# Refining a nanobody against an OST-HTH/LOTUS domain protein

The target is an OST-HTH/LOTUS domain-containing protein from Sphingomonadales, and the sequence may cover just one domain of it.

Target: PASPPTAAAAAAAPAPAGTGAAVDPEVVRLLIDAYDEAKRDERGFVALGPVGQRVGNRSSFDVRNYGFKRLSDLVAAIPNFTTEVREGGQTWIKRIR

Starting nanobody: QVQLVESGGGLVQPGGSLRLSCVDSRSFFSNYIRNWYRQAPGKERELVAALSFAGITMYADSVKGRFTISRDNAKNTVYLQMRDLKPEDTAVYYCNLRRASGEYAGPWGQGTQVTVSS

Backbone model:
Amino acid sequence: PASPPTAAAAAAAPAPAGTGAAVDPEVVRLLIDAYDEAKRDERGFVALGPVGQRVGNRSSFDVRNYGFKRLSDLVAAIPNFTTEVREGGQTWIKRIR
Amino acid sequence: QVQLVESGGGLVQPGGSLRLSCVDSRSFFSNYIRNWYRQAPGKERELVAALSFAGITMYADSVKGRFTISRDNAKNTVYLQMRDLKPEDTAVYYCNLRRASGEYAGPWGQGTQVTVSS
């Protein structure tokens, strides 16, 4: 596609704390790009830690700017990924296409 | 057990519009992601649009800019507004609910047929 559309329901307008309603579409794109570049397991999952590290290396991204305490909370609030908590409490993610 | 009922399909000419509805009698607050899928004859079911509990949307590349997913919480209804319809949009459209973990809340409904033909 030539350019990404801005989702009407995900506009960058201010949102109540902790709801996550104002997640910037560019952050979603950065997460997708980081996921696509990471090594996936046999089921298509990637550990969230390396994804977060890649996003942080490429931007001044901070999950707290979107009303979340943890990246896993933000990822669970967007429809682009499914999440799985594995032993040790580590979050793994798989992209939904 | 969740039971979702899709409606609003029909026969429409290319360039036309339709609004699909999906009534969710068991919408227990904001923990589910609402999804619209479609399945054309001989093809696998594909995700078309999703709306998270946080109001964030996702669309398949083939429908971006033409389709809009929305929700009316008072009516427990999810909508798919389809504009600029094309013959390749012809399919049975289904709605379903899932958690962030990927688990569906219940079985697929019967779907609603959309046919785009002159």
């Amino acid at each position: 596609p030539a350019s990404p559309p801005t989702a009407a329901a995900a506009a960058a307008a201010p949102a109540p704390a902790g709801t996550g309603a104002a997640v910037d579409p560019e952050v979603v794109r950065l997460l997708i790009d980081a996921y696509d570049e990471a090594k996936r397991d046999e089921r298509g999952f990637v550990a969230l830690g390396p994804v977060g590290q890649r996003v942080g290396n490429r931007s001044s991204f901070d999950v707290r700017n979107y009303g979340f305490k943890r990246l896993s909370d933000l990822v669970a609030a967007i429809p682009n990924f499914t999440t799985e908590v594995r032993e040790g409490g580590q979050t793994w993610i798989k992209r939904i296409r | 057990q969740v039971q979702l009922v899709e409606s609003g399909g029909g026969l429409v000419q290319p360039g036309g519009s339709l609004r699909l509805s999906c009534v969710d009698s068991r919408s227990f607050f904001s923990n589910y992601i609402r999804n619209w899928y479609r399945q054309a004859p001989g093809k696998e079911r594909e995700l078309v649009a999703a709306l998270s509990f946080a109001g964030i949307t996702m669309y398949a590349d083939s429908v971006k800019g033409r389709f809009t997913i929305s929700r009316d919480n008072a009516k427990n209804t999810v909508y798919l507004q389809m504009r600029d319809l094309k013959p390749e949009d012809t399919a049975v459209y289904y709605c379903n609910l899932r958690r962030a973990s990927g688990e569906y809340a219940g079985p697929w409904g019967q779907g609603t047929q959309v046919t785009v033909s002159s």

Residues are numbered sequentially along each chain, without an antibody numbering scheme. The site on the target runs from the end of a helix (A76, A77) through a short loop (I78, P79, N80) into a strand (F81, T82, T83), offering small nonpolar patches and accessible backbone. Nanobody residues from all three binding loops meet at target P79: I33 of CDR1, I56 and M58 of CDR2, and R98 of CDR3.

All structures here are modeled, and every effect on binding is a prediction rather than a measurement. Each variant is built from, and compared with, the best design so far, called the baseline. Replacements are always in the nanobody.

## 1. Y104L

With Y104L in CDR3, the variant scores far above the starting design. Neither the tyrosine nor the leucine makes a steady contact with the target, but the pose shifts and nanobody R98 gains a hydrogen bond to the backbone of target F81. The benefit is probably indirect, perhaps because the smaller side chain lets CDR3 settle differently. L104 enters the baseline.

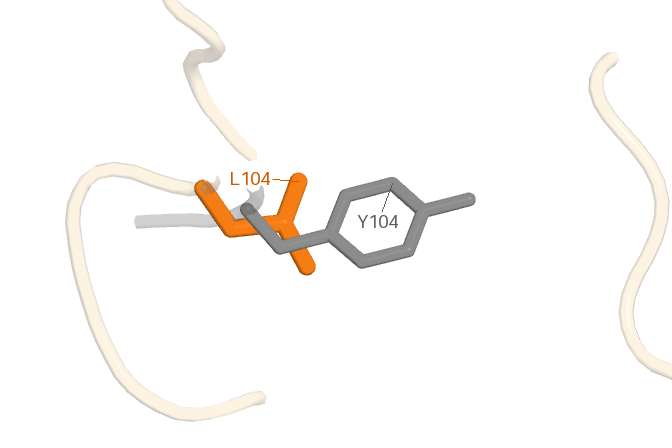
Y104L has its old side chain in gray and its new one in orange, with no target residue (blue in other close-ups) near enough to draw. Here and below, any dashes link polar atoms that lie close in one sampled model; a bond that most other predictions lack is treated as absent in the text.

## 2. F53W

The CDR2 replacement F53W outperforms the baseline in silico. Phenylalanine rests against target A76 and A77, whereas tryptophan rests against A77, and in the shifted pose nanobody S52 gains contact with target P79. The broader ring may seat CDR2 better over the end of the helix. W53 is carried forward.

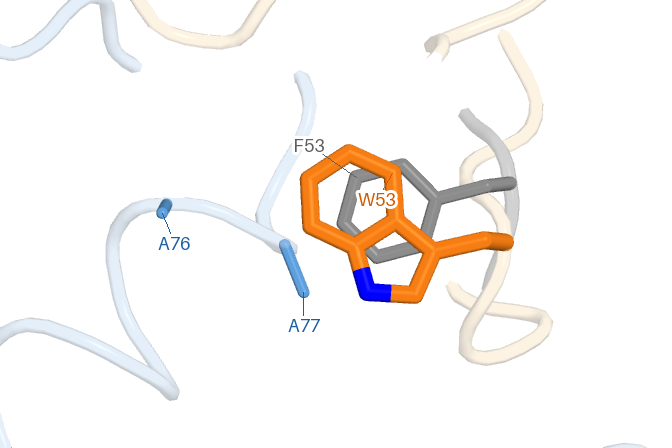
F53W is shown beside target A76 and A77.

## 3. W53V

Predicted affinity is much lower with W53V. Tryptophan lies against target A77, but with valine the nanobody cannot be placed reliably. A short, branched side chain probably cannot supply the reach and flat surface of a ring. W53 stays.

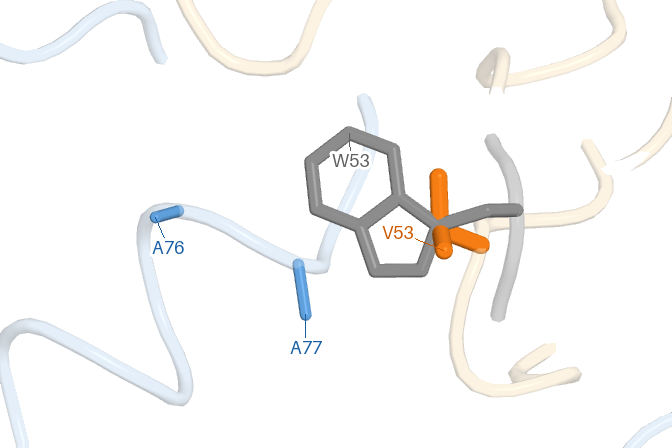
W53V appears with target A76 and A77.

## 4. G102K

G102K, in CDR3, scores below the baseline. Glycine only grazes target T82, while the lysine forms a backbone hydrogen bond to it, as does nanobody A100. Nanobody R98 and E103 gain contacts with target I96 and F45, respectively, and nanobody M58 loses its contact with I96. That loss, or the loss of glycine's flexibility, may outweigh the gains: new contacts do not guarantee a better design. G102 stays.

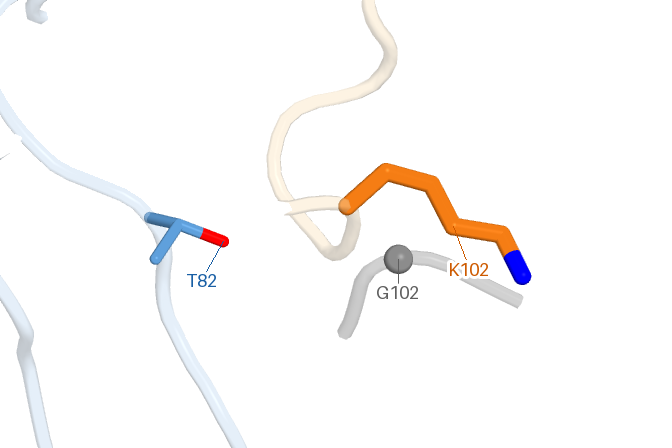
G102K is drawn next to target T82.

## 5. S52L

In CDR2, S52L underperforms by a wide margin in silico. Serine hydrogen-bonds to the backbone of target A77 and fits against A77 and P79, while the leucine variant has no dependable pose. Leucine lacks the hydroxyl and is probably too bulky for this space. The baseline keeps S52.

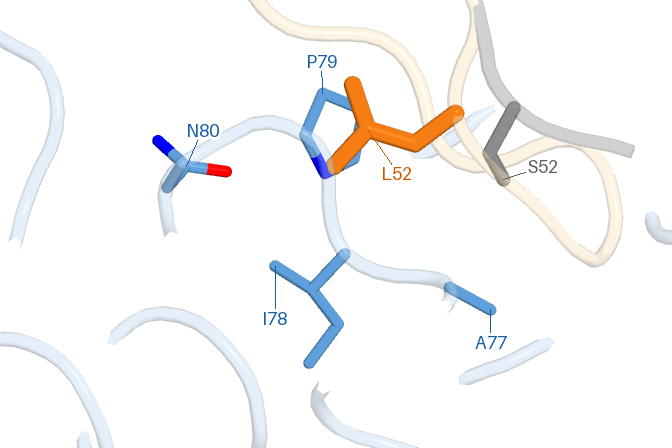
S52L is overlaid on the baseline pose near target A77, I78, P79 and N80.

## 6. A54L and M58E

Together, the CDR2 replacements A54L and M58E score far below the baseline, and the modeled arrangement becomes uncertain. In the baseline, A54 skims target A15, P16, F68 and A77, while M58 lies across target P79, N80 and I96. Glutamate would bring a charge to that largely nonpolar patch, and leucine may crowd its surroundings, but the effects cannot be separated. Neither is kept.

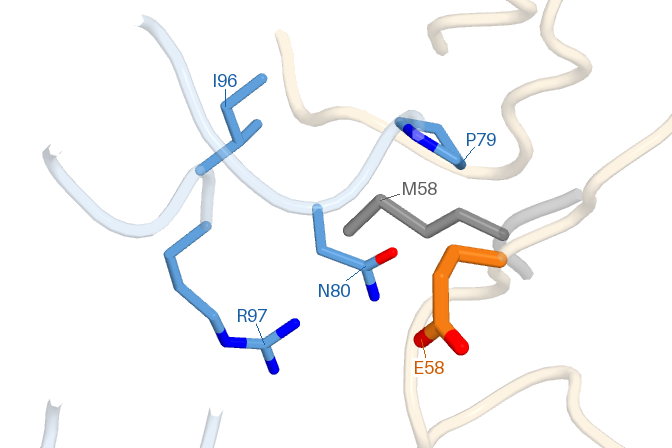
M58E is shown with target P79, N80, I96 and R97.

## 7. S52I and Y59I

Pairing S52I with Y59I in CDR2 gives much lower predicted affinity. No reliable complex emerges. Isoleucine cannot make serine's hydrogen bond to target A77, whereas nanobody Y59 has no steady target contact to lose. The resemblance to S52L makes position 52 the likelier cause, although Y59I could disturb the nanobody itself. Both are dropped.

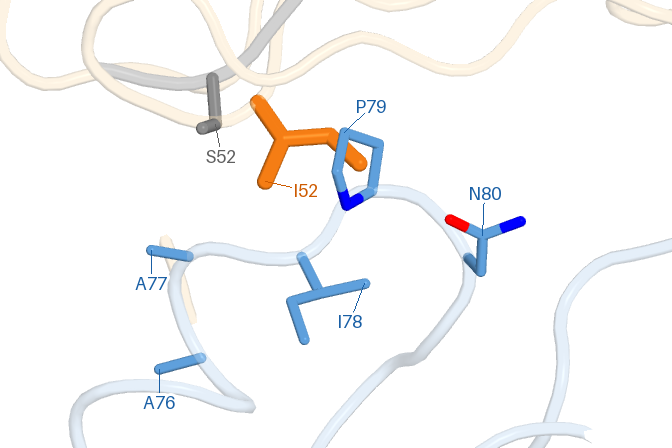
S52I is superimposed on the baseline pose beside target A76 through N80.

## 8. A54F and T57Y

The variant carrying A54F and T57Y in CDR2 strongly underperforms in silico. Both original residues sit at the fringe of contact, A54 near target P16, F68 and A77, and T57 near target A9, P79 and N80. With aromatic rings in their place, the pose is unresolved. A light contact need not mean spare room, though either replacement could be responsible. The baseline stands.

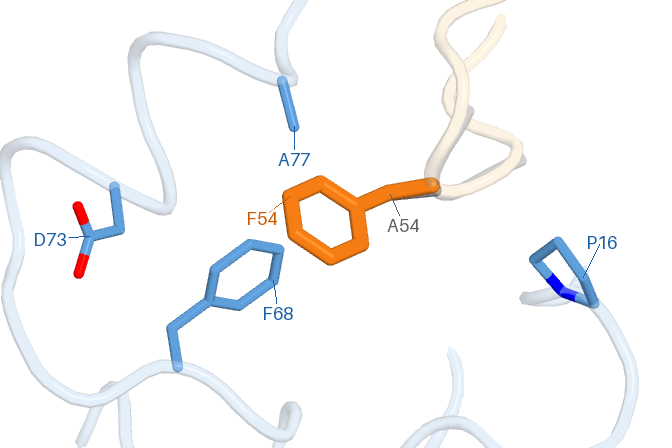
A54F is laid onto the baseline pose among target P16, F68, D73 and A77.

## 9. I33P

I33P, in CDR1, scores far below the baseline. Isoleucine presses against the ring of target P79, and the proline variant finds no convincing placement. Proline has less reach, restricts the backbone and lacks an amide hydrogen, so it may disrupt both the contact and the local fold. I33 is retained.

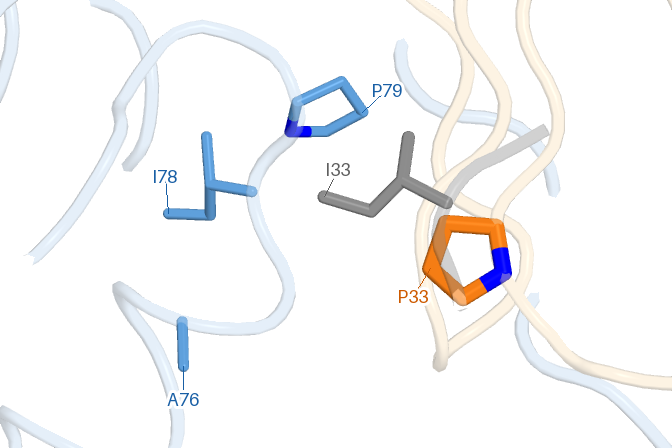
I33P is overlaid on the baseline pose with target A76, I78 and P79.

## 10. R98N

Predicted affinity is far lower after the CDR3 replacement R98N. Arginine donates hydrogen bonds to the backbone of target P79 and F81, and without it the complex is not modeled with confidence. Asparagine can also donate hydrogen bonds, but is probably too short to reach these carbonyls. R98 remains.

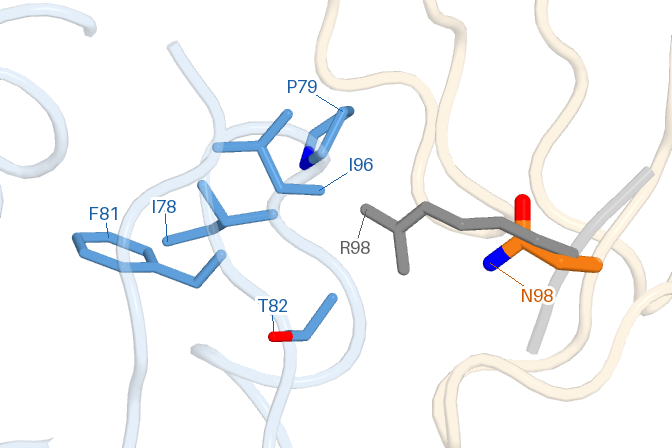
R98N is placed on the baseline pose near target P79, F81, T82 and I96.

## 11. M58D

M58D in CDR2 underperforms heavily in silico. Methionine covers target P79, N80 and I96, while aspartate leaves the pose undetermined. This single replacement suggests that a short, charged side chain suits the patch poorly, which also fits the earlier variant containing M58E. M58 is kept.

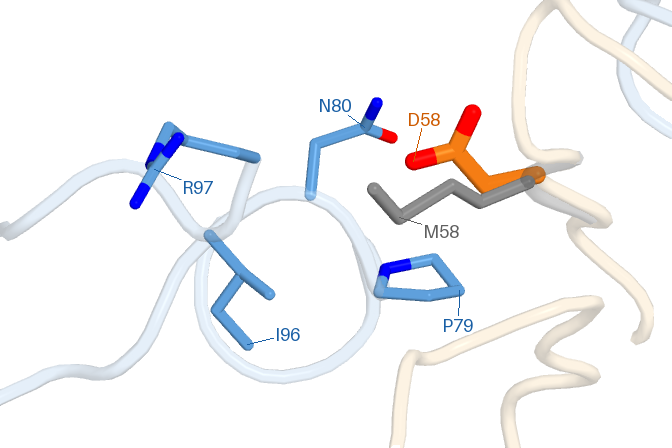
M58D is superimposed on the baseline pose by target P79, N80, I96 and R97.

## 12. W53M

With W53M, the nanobody scores far below the baseline. Tryptophan's contact with target A77 gives way to an uncertain pose. Since both flexible methionine and compact valine fare poorly, hydrophobicity alone seems insufficient, and the position appears to favor a rigid aromatic face. The baseline keeps W53.

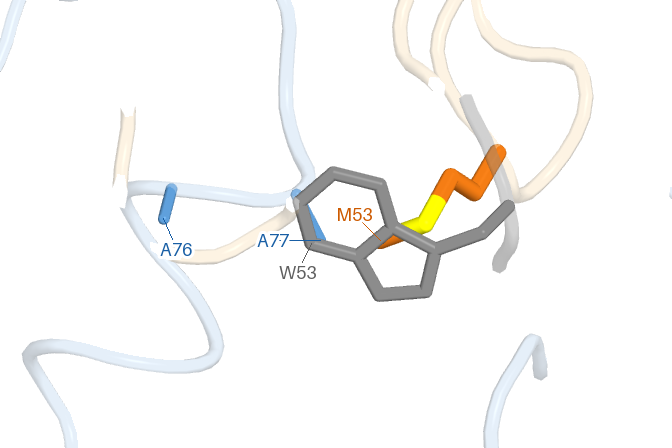
W53M is drawn alongside target A76 and A77.

## 13. A100P and S101T

The CDR3 pair A100P and S101T outperforms the baseline in silico. The pose shifts, yet both positions keep their contacts. Residue 100 still meets target A76 and shares a backbone-to-backbone hydrogen bond with target T83, while residue 101 still brushes target T82 and T83. These contacts do not explain the gain. Proline may stiffen the loop in a useful shape, but this variant alone cannot assign credit. Both replacements join the baseline.

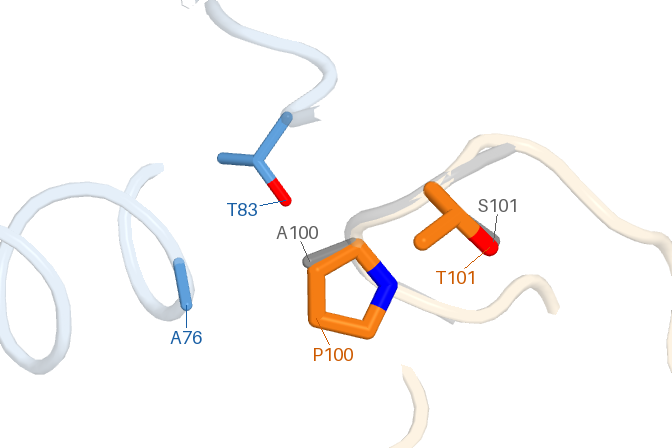
A100P and S101T appear near target A76 and T83, with the previous nanobody laid onto the new pose.

## 14. W53F and A54V

Combining W53F and A54V in CDR2 makes predicted affinity much lower. In the current baseline, W53 contacts target A76 and A77 and hydrogen-bonds to the backbone of target P16. Phenylalanine keeps the nonpolar contacts but loses that bond, and valine bears on A77, which alanine only skims.

As the pose shifts, nanobody M58 gains contact with target R97, but nanobody S52 loses its packing against target A77 and P79, and nanobody R98 loses its bond to target F81. The pair seems to unseat central contacts, though each replacement's share is unknown. Neither is adopted.

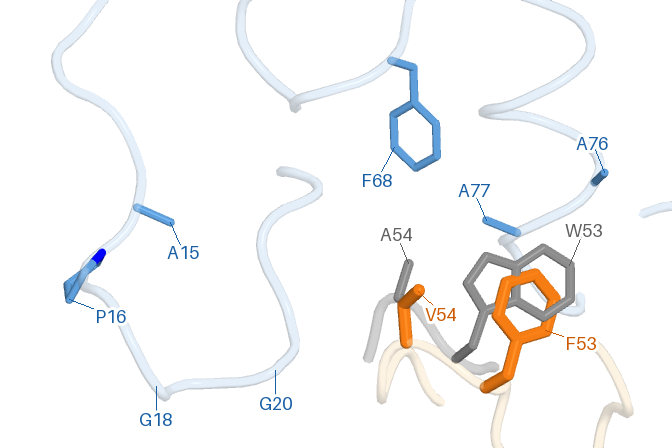
W53F and A54V are shown with target residues including P16, F68, A76 and A77.

## 15. N31R and R34T

With N31R and R34T in CDR1, the variant scores about level with the baseline. The pose moves, but neither position holds a steady target contact before or after, which may be why the changes are tolerated. The baseline is unchanged.

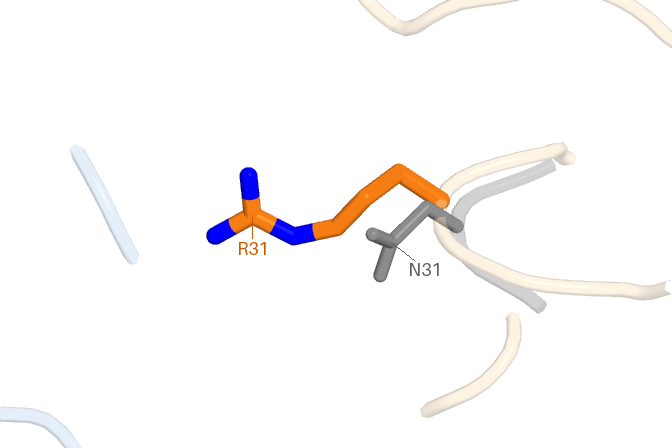
N31R is shown with the previous nanobody laid onto the new pose and no target residue near enough to draw.

## 16. R98L

R98L in CDR3 greatly underperforms in silico. Leucine's side chain cannot reproduce arginine's hydrogen bonds to target P79 and F81, and no trustworthy pose results. Taken with R98N, this suggests that the position needs both length and hydrogen-bond donors. R98 stays.

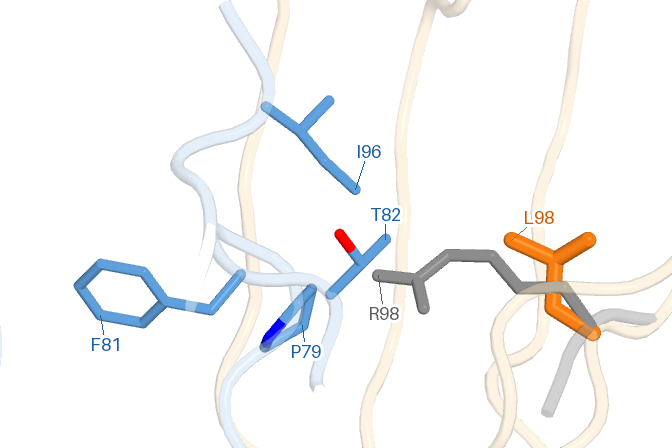
R98L is overlaid on the baseline pose beside target P79, F81, T82 and I96.

## 17. P100A

P100A, which restores alanine while leaving T101 in place, scores below the baseline. The pose shifts, but the contact with target A76 and the backbone bond to target T83 persist. This variant isolates the proline and indicates that it contributes, plausibly by restraining CDR3. Whether S101T also helps remains unknown. P100 is retained.

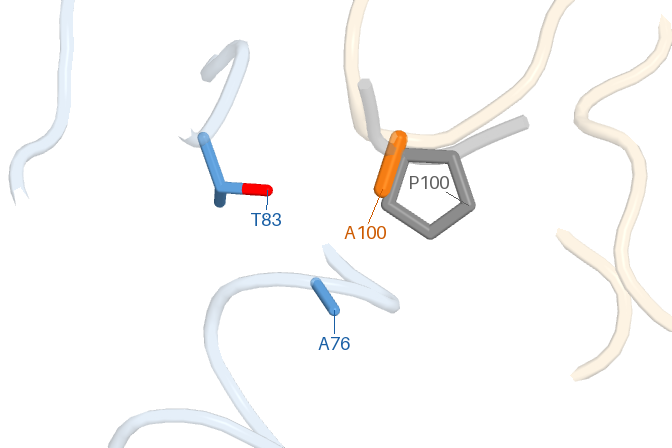
P100A is drawn with target A76 and T83.

## The best design and what the predictions favor

The best design carries F53W, A100P, S101T and Y104L. It scores far above the starting nanobody, and its interface is predicted with moderate confidence.

Final nanobody: QVQLVESGGGLVQPGGSLRLSCVDSRSFFSNYIRNWYRQAPGKERELVAALSWAGITMYADSVKGRFTISRDNAKNTVYLQMRDLKPEDTAVYYCNLRRPTGELAGPWGQGTQVTVSS

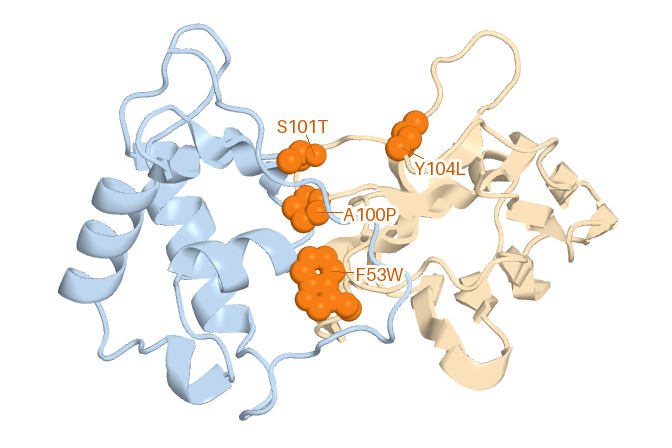
The final complex shows the target in pale blue and the nanobody in pale orange, with side chains that differ from the start as orange spheres.

The predictions favor a binder that surrounds target P79 with nonpolar side chains, here I33, A50, I56 and M58, and hydrogen-bonds to the nearby backbone. Those bonds appear to call for a small polar serine at nanobody position 52, facing target A77, and a long arginine at 98, reaching target P79 and F81. Nanobody position 53 favors an aromatic ring over the helix end, with tryptophan the best of those tried. In CDR3, proline is preferred at 100, and leucine is preferred to tyrosine at 104 despite making no steady contact.

On the nanobody, the predictions argue against bulk at 52, nonaromatic residues at 53, negative charge at 58, shorter side chains at 98, proline at 33 and lysine at 102. Keeping position 54 small also looks prudent, although larger residues there appear only alongside other replacements.